Designing a minibinder for cellulose synthase subunit D

A proline in a glycine-rich loop marks one side of this site on cellulose synthase subunit D from Novosphingobium. Elsewhere the site offers a cluster of hydrophobic side chains and several acidic ones.

Target sequence: MKMESLMSARERAASSAFGHGLAILTAMTAAEIFTQASAEQAHGFYLATGRRLATIVDLTDVQELDDLAARANALWSGCGLGHVEFEAVDTGIRILHRGAPAALDGDRAGHWAQLLPALLVGAYDTWFRQLGSGPALTTRILREGGDTIELHHGG

Starting binder, 92 residues: MSEERDVIEMLKVERRRVLRRMFRAIMEAGPELTAAVREYGTDAEREALDALLGADFEELGSESDDVDLEALEDFVRGALALGDAMERAARR

Predicted starting complex, target first:
Amino acid sequence: MKMESLMSARERAASSAFGHGLAILTAMTAAEIFTQASAEQAHGFYLATGRRLATIVDLTDVQELDDLAARANALWSGCGLGHVEFEAVDTGIRILHRGAPAALDGDRAGHWAQLLPALLVGAYDTWFRQLGSGPALTTRILREGGDTIELHHGG
Amino acid sequence: MSEERDVIEMLKVERRRVLRRMFRAIMEAGPELTAAVREYGTDAEREALDALLGADFEELGSESDDVDLEALEDFVRGALALGDAMERAARR
């Protein structure tokens, strides 16, 4: 076994352990929120979390949907939360979010799966509002399946 | 097709379209809103109705692409909030 291969394997093992710990902490945090709050309040908390997460993305000079997609995907890739594609449709903007973890280690009750869509709504709604959308337009979940969550922003 | 994918212009167009639809629905419901405020409204809600009735409906309802979207949105938000308050009052 070459020395380079040993170092690469050790680096992957350390990275996996760190990601595993974050998944467990995230699952335990979600469980505590559901213990302390109603489902509606937990949803609102994750919606607000998504709004706050969106604020770390700089939208300066965004002109086209492809610009926004690049900025959003830098965030999602860095967080391990997947990848987005946008599509202009007659009624607004279709948002196709793929590759987010459907389940986290330690989340036997499935709290993460219930709250992730709210986080995504908060983030996408915030970005579109920053780009000139207003309260008359909304962001909503159209469908969830597999590793895909489809949303829509518009009327 | 020169502006396809311009997200700012796309959002502005969609916002205008939705607000116009809401404005038309509110104007159609105007007599019902007025009647509800007469029957159930507080003095503050009657003043809110008066402010809505003082709006420039021809300007807000203009089909021009240069309509003041902030003013239209403020009108729509105020009318919907007043209508919601009247529905709650009627159920008491």

Nothing here is measured in the laboratory: all structures and effects on binding are computed. Each mutant is made from, and compared with, the best design so far, called the reference.

What does R77Q do in the binder's fourth helix?

Prediction: The edit is computed to be favorable. Arg77 only grazes target Pro135, whereas Gln77 rests against it, so the shorter, neutral side chain may fit the ring better. This mutant becomes the reference.

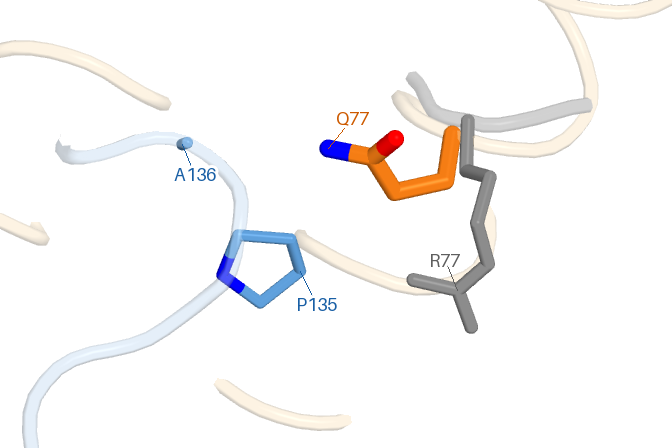
R77Q beside target Pro135 and Ala136, with the old side chain gray, the new one orange and target residues blue. Throughout, dashed lines are the polar contacts of just the one model drawn; only those that persist from model to model count as bonds in the text.

What happens with E14A in the first helix and E73Y in the fourth?

Prediction: The pair is computed to be strongly unfavorable. In the reference, binder Glu14 lies against target Thr91, Gly92 and Leu137 and hydrogen-bonds to the Gly155 backbone. Binder Glu73 meets target Pro135 and bonds to the Ala136 backbone. The mutant cannot be placed reliably; losing those bonds may be why, but neither edit can be singled out.

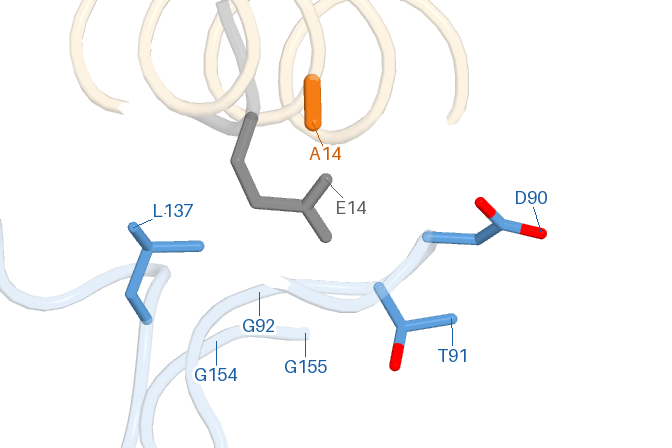
E14A overlaid on the reference pose, near target Thr91, Leu137 and Gly155.

How does the binder fare with V7W and E73M?

Prediction: Together they are computed to be very unfavorable. Val7, early in the first helix, shares a backbone hydrogen bond with target Gln63 and nestles against Glu64, Leu65 and Leu131. Tryptophan may be too bulky there, and methionine is a poor substitute for Glu73 as a hydrogen-bond acceptor, but no dependable complex emerges to check either idea.

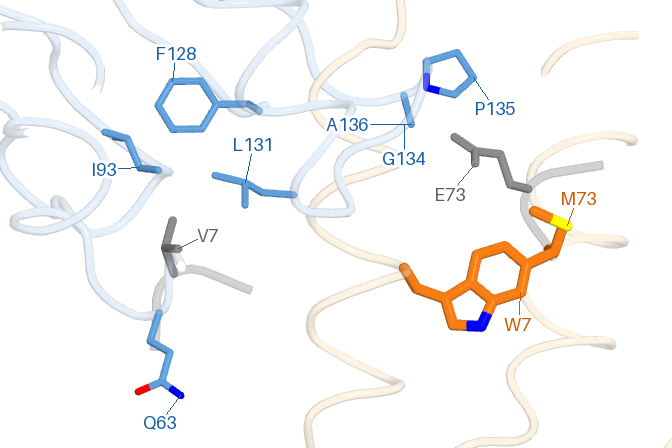
V7W and E73M on the reference pose, with target Gln63, Phe128, Leu131 and Pro135.

What about L19A with E73L?

Prediction: This combination is computed to be highly unfavorable. Binder Leu19, in the first helix, and Glu73 both reach target Ala136. Alanine offers less packing surface and a leucine side chain cannot hydrogen-bond, so either edit could loosen the hold on that loop. The mutant's placement is uncertain.

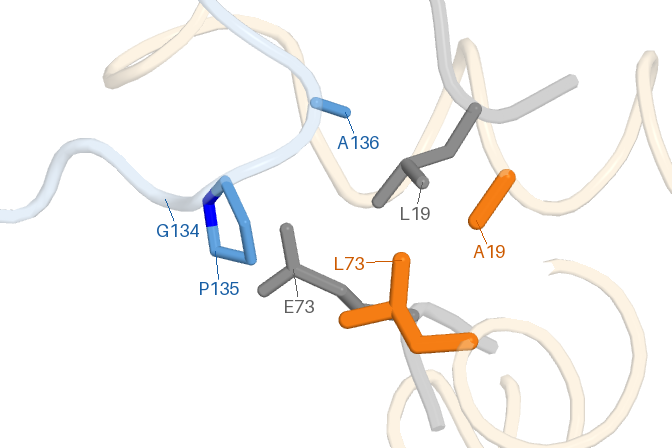
L19A and E73L on the reference pose, by target Gly134, Pro135 and Ala136.

What follows from E14F and Q77K?

Prediction: The computed effect is strongly unfavorable, with no trustworthy bound arrangement. Phenylalanine cannot reproduce Glu14's bond to target Gly155, while lysine returns a positive charge beside target Pro135. Their separate costs are unknown.

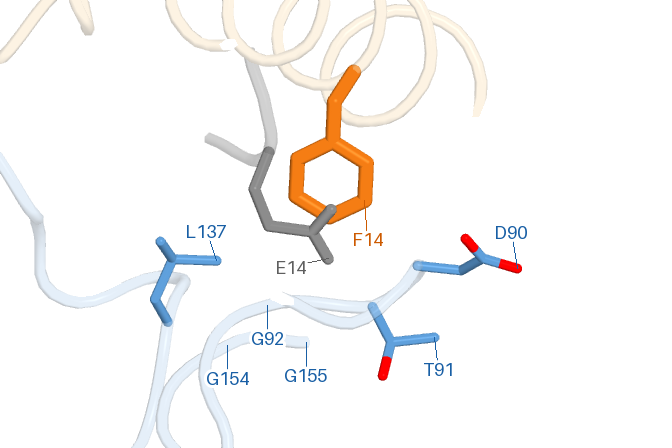
E14F on the reference pose, among target Thr91, Gly92, Leu137 and Gly155.

And E14N alone?

Prediction: It is computed to be unfavorable. Asn14 merely brushes target Thr91, Gly92, Leu137 and the end of that chain, and the Gly155 hydrogen bond disappears, although binder Leu11 gains contact with target Ile93. Polarity alone seems insufficient; glutamate's reach, its charge or both probably matter.

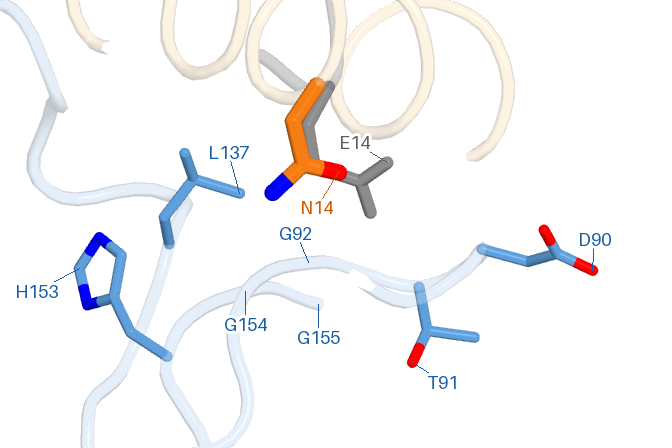
E14N with target Thr91, Gly92, Leu137 and Gly155.

How does E4H, in the binder's opening loop, compare?

Prediction: This edit is computed to be favorable. Glu4 sits near another negative charge, target Glu64, while His4 makes no lasting contact in this mutant. Relief of repulsion is the likely explanation. E4H joins R77Q in the reference.

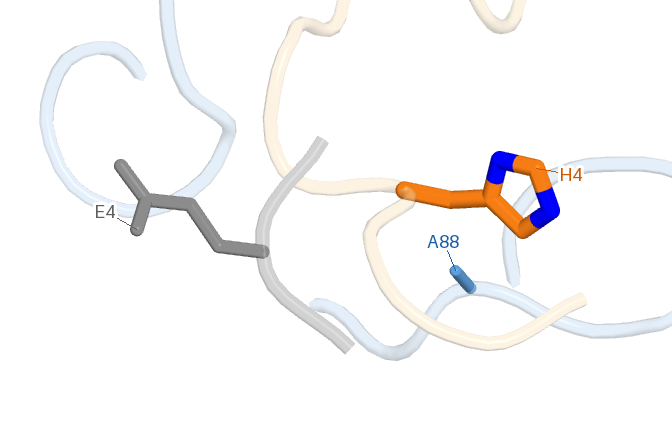
E4H and target Ala88, with the old binder overlaid on the new pose.

What do R17E and Q77I do together?

Prediction: They are computed to be very unfavorable. In the first helix, Glu17 gives up Arg17's faint contact with target Thr91, while Ile77 still leans on target Pro135. Binder Ile8 and Met22 also part from target Leu131 and Ala136, respectively. These contacts do not reveal which edit causes so large a loss.

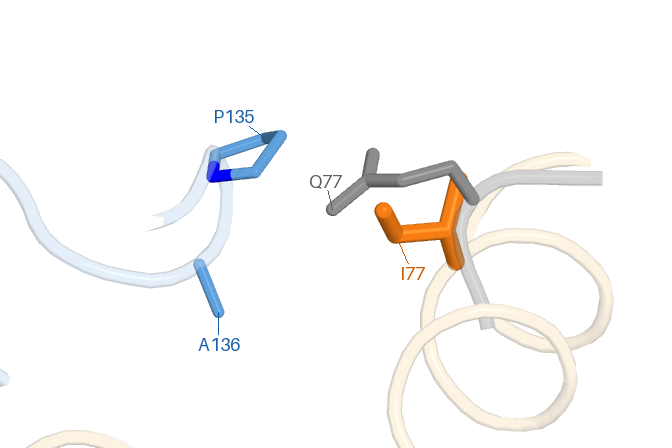
Q77I next to target Pro135 and Ala136.

What is the effect of V7R?

Prediction: Arginine here is computed to be highly unfavorable. Val7 packs against target Leu65 and Leu131, a greasy setting that probably resists a long, charged side chain. The mutant finds no convincing position on the target.

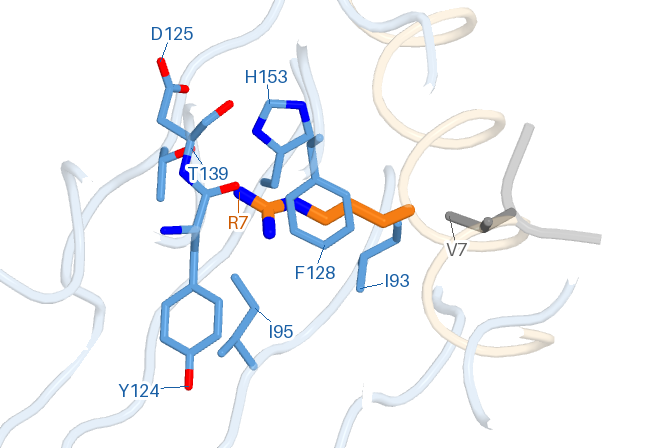
V7R on the reference pose, with target Ile93, Tyr124, Asp125 and Phe128.

How does V18F fare in the first helix?

Prediction: The change is computed to be unfavorable. Val18 touches target Leu137, and Phe18 extends to Ala136 and Gly155 as well. Binder Glu14 and Glu73 also gain packing, but Arg15, Met22 and Gln77 lose theirs on target Ser133, Ala136 and Pro135, respectively. The ring may win its contacts by displacing other parts of the binder.

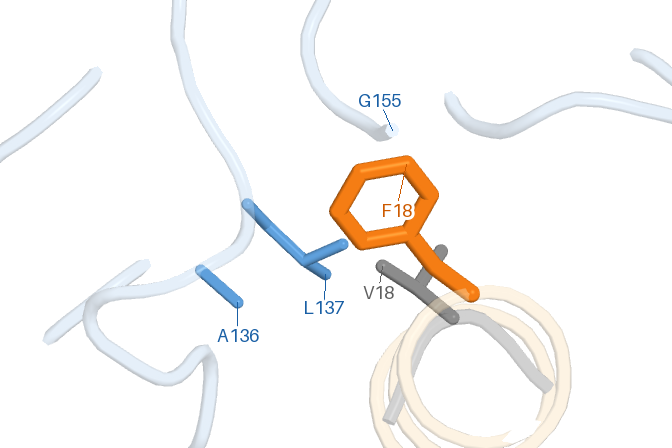
V18F beside target Ala136, Leu137 and Gly155.

What comes of R15M with M22L, both in the first helix?

Prediction: The double mutant is computed to be strongly unfavorable. Binder Arg15 lies along target Ser133 and Leu137, and binder Met22 covers target Ala136. Both edits could disturb the fit around this loop, though the new contacts cannot be established.

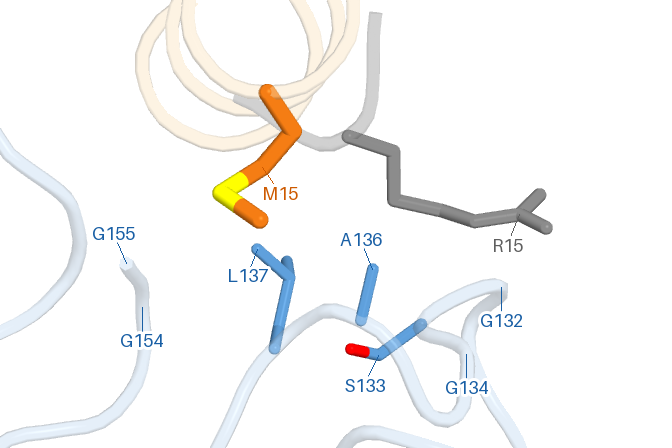
R15M on the reference pose, near target Gly132, Ser133 and Leu137.

What about R15I by itself?

Prediction: This too is computed to be very unfavorable, leaving no reliable complex. Short, branched isoleucine may be unable to follow arginine's path past target Ser133 and Leu137, and, like methionine, it lacks a polar tip for the loop backbone.

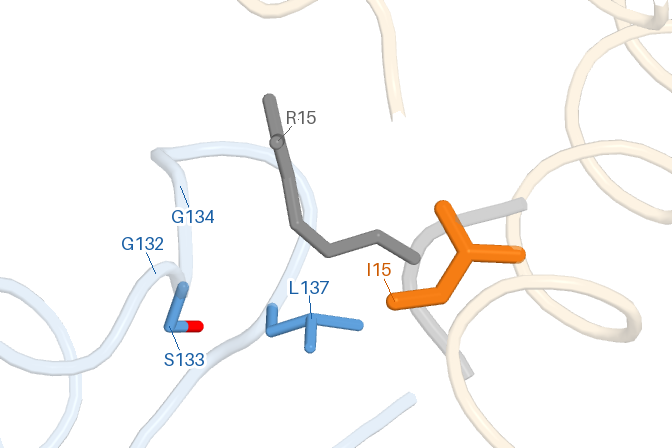
R15I on the reference pose, with target Gly132, Ser133, Gly134 and Leu137.

What happens with M1Q at the binder's tip and M10V in its first helix?

Prediction: The pair is computed to be favorable. Neither Met1 nor Gln1 holds the target steadily. Val10 keeps Met10's contacts with target Ala88 and Ile93 but drops Leu65. Binder Ser2 now meets target Glu87 and bonds to the Ala88 backbone, and binder Glu3 forms a backbone hydrogen bond with target Asp66, while binder Ile8 leaves target Leu131. A smaller residue 10 may let the opening loop settle, but neither edit is tested alone. Both are carried forward.

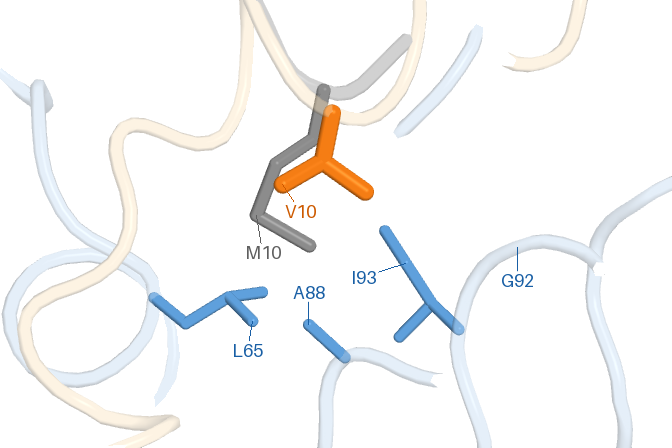
M10V among target Leu65, Ala88, Gly92 and Ile93.

How do H4R and E73Y compare with this reference?

Prediction: Their joint effect is computed to be highly unfavorable, and the bound position is unresolved. His4 by now hydrogen-bonds to target Glu64, which arginine might disturb despite its complementary charge. Tyrosine may forfeit Glu73's bond to target Ala136.

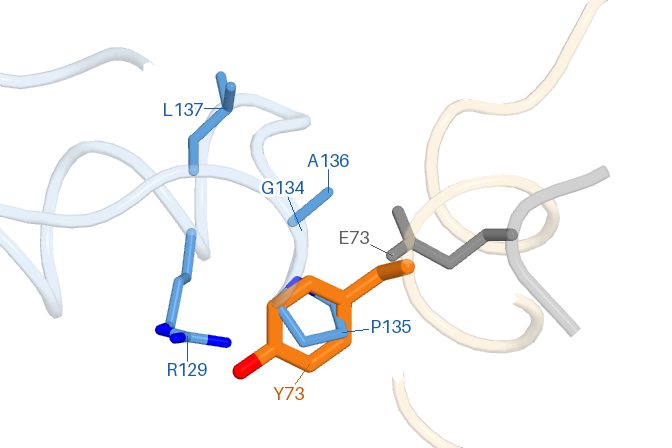
E73Y on the reference pose, near target Arg129, Pro135 and Ala136.

What does E3Q do in the opening loop?

Prediction: It is computed to be roughly neutral, and the reference stays. Gln3 keeps Glu3's packing and backbone bond with target Asp66 but loses the backbone bond to Leu65. Contact made largely through the main chain may explain the tolerance.

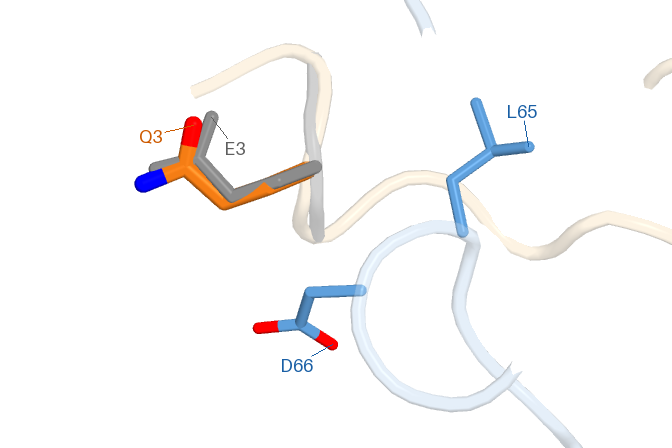
E3Q beside target Leu65 and Asp66.

The best design carries M1Q, E4H, M10V and R77Q, and is predicted to bind far better than the start.

Final sequence: QSEHRDVIEVLKVERRRVLRRMFRAIMEAGPELTAAVREYGTDAEREALDALLGADFEELGSESDDVDLEALEDFVQGALALGDAMERAARR

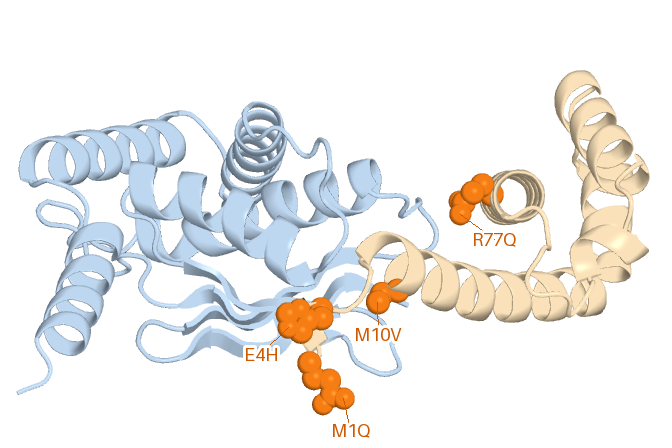
The final complex, with the target pale blue, the binder pale orange and side chains that differ from the start as orange spheres.

The predictions favor a binder whose Val7, Val10 and Leu11 together cover target Leu65, Ala88, Ile93, Phe128 and Leu131 with modest hydrophobic side chains. Around target Pro135, Ala136 and Leu137, they favor packing by binder Val18, Leu19, Met22 and neutral Gln77. Long polar side chains reach the target backbone: binder Glu14 to Gly155, Arg15 to Gly132, and Glu73 to Ala136. Every mutant lacking Glu73 fares far worse, though each carries a second edit. The binder's opening loop adds hydrogen bonds to target Glu64, Leu65, Asp66 and Ala88.

On the binder, the predictions argue against a negative charge at position 4, arginine at 7, a shorter neutral residue at 14, a hydrophobic replacement at 15 and an aromatic ring at 18.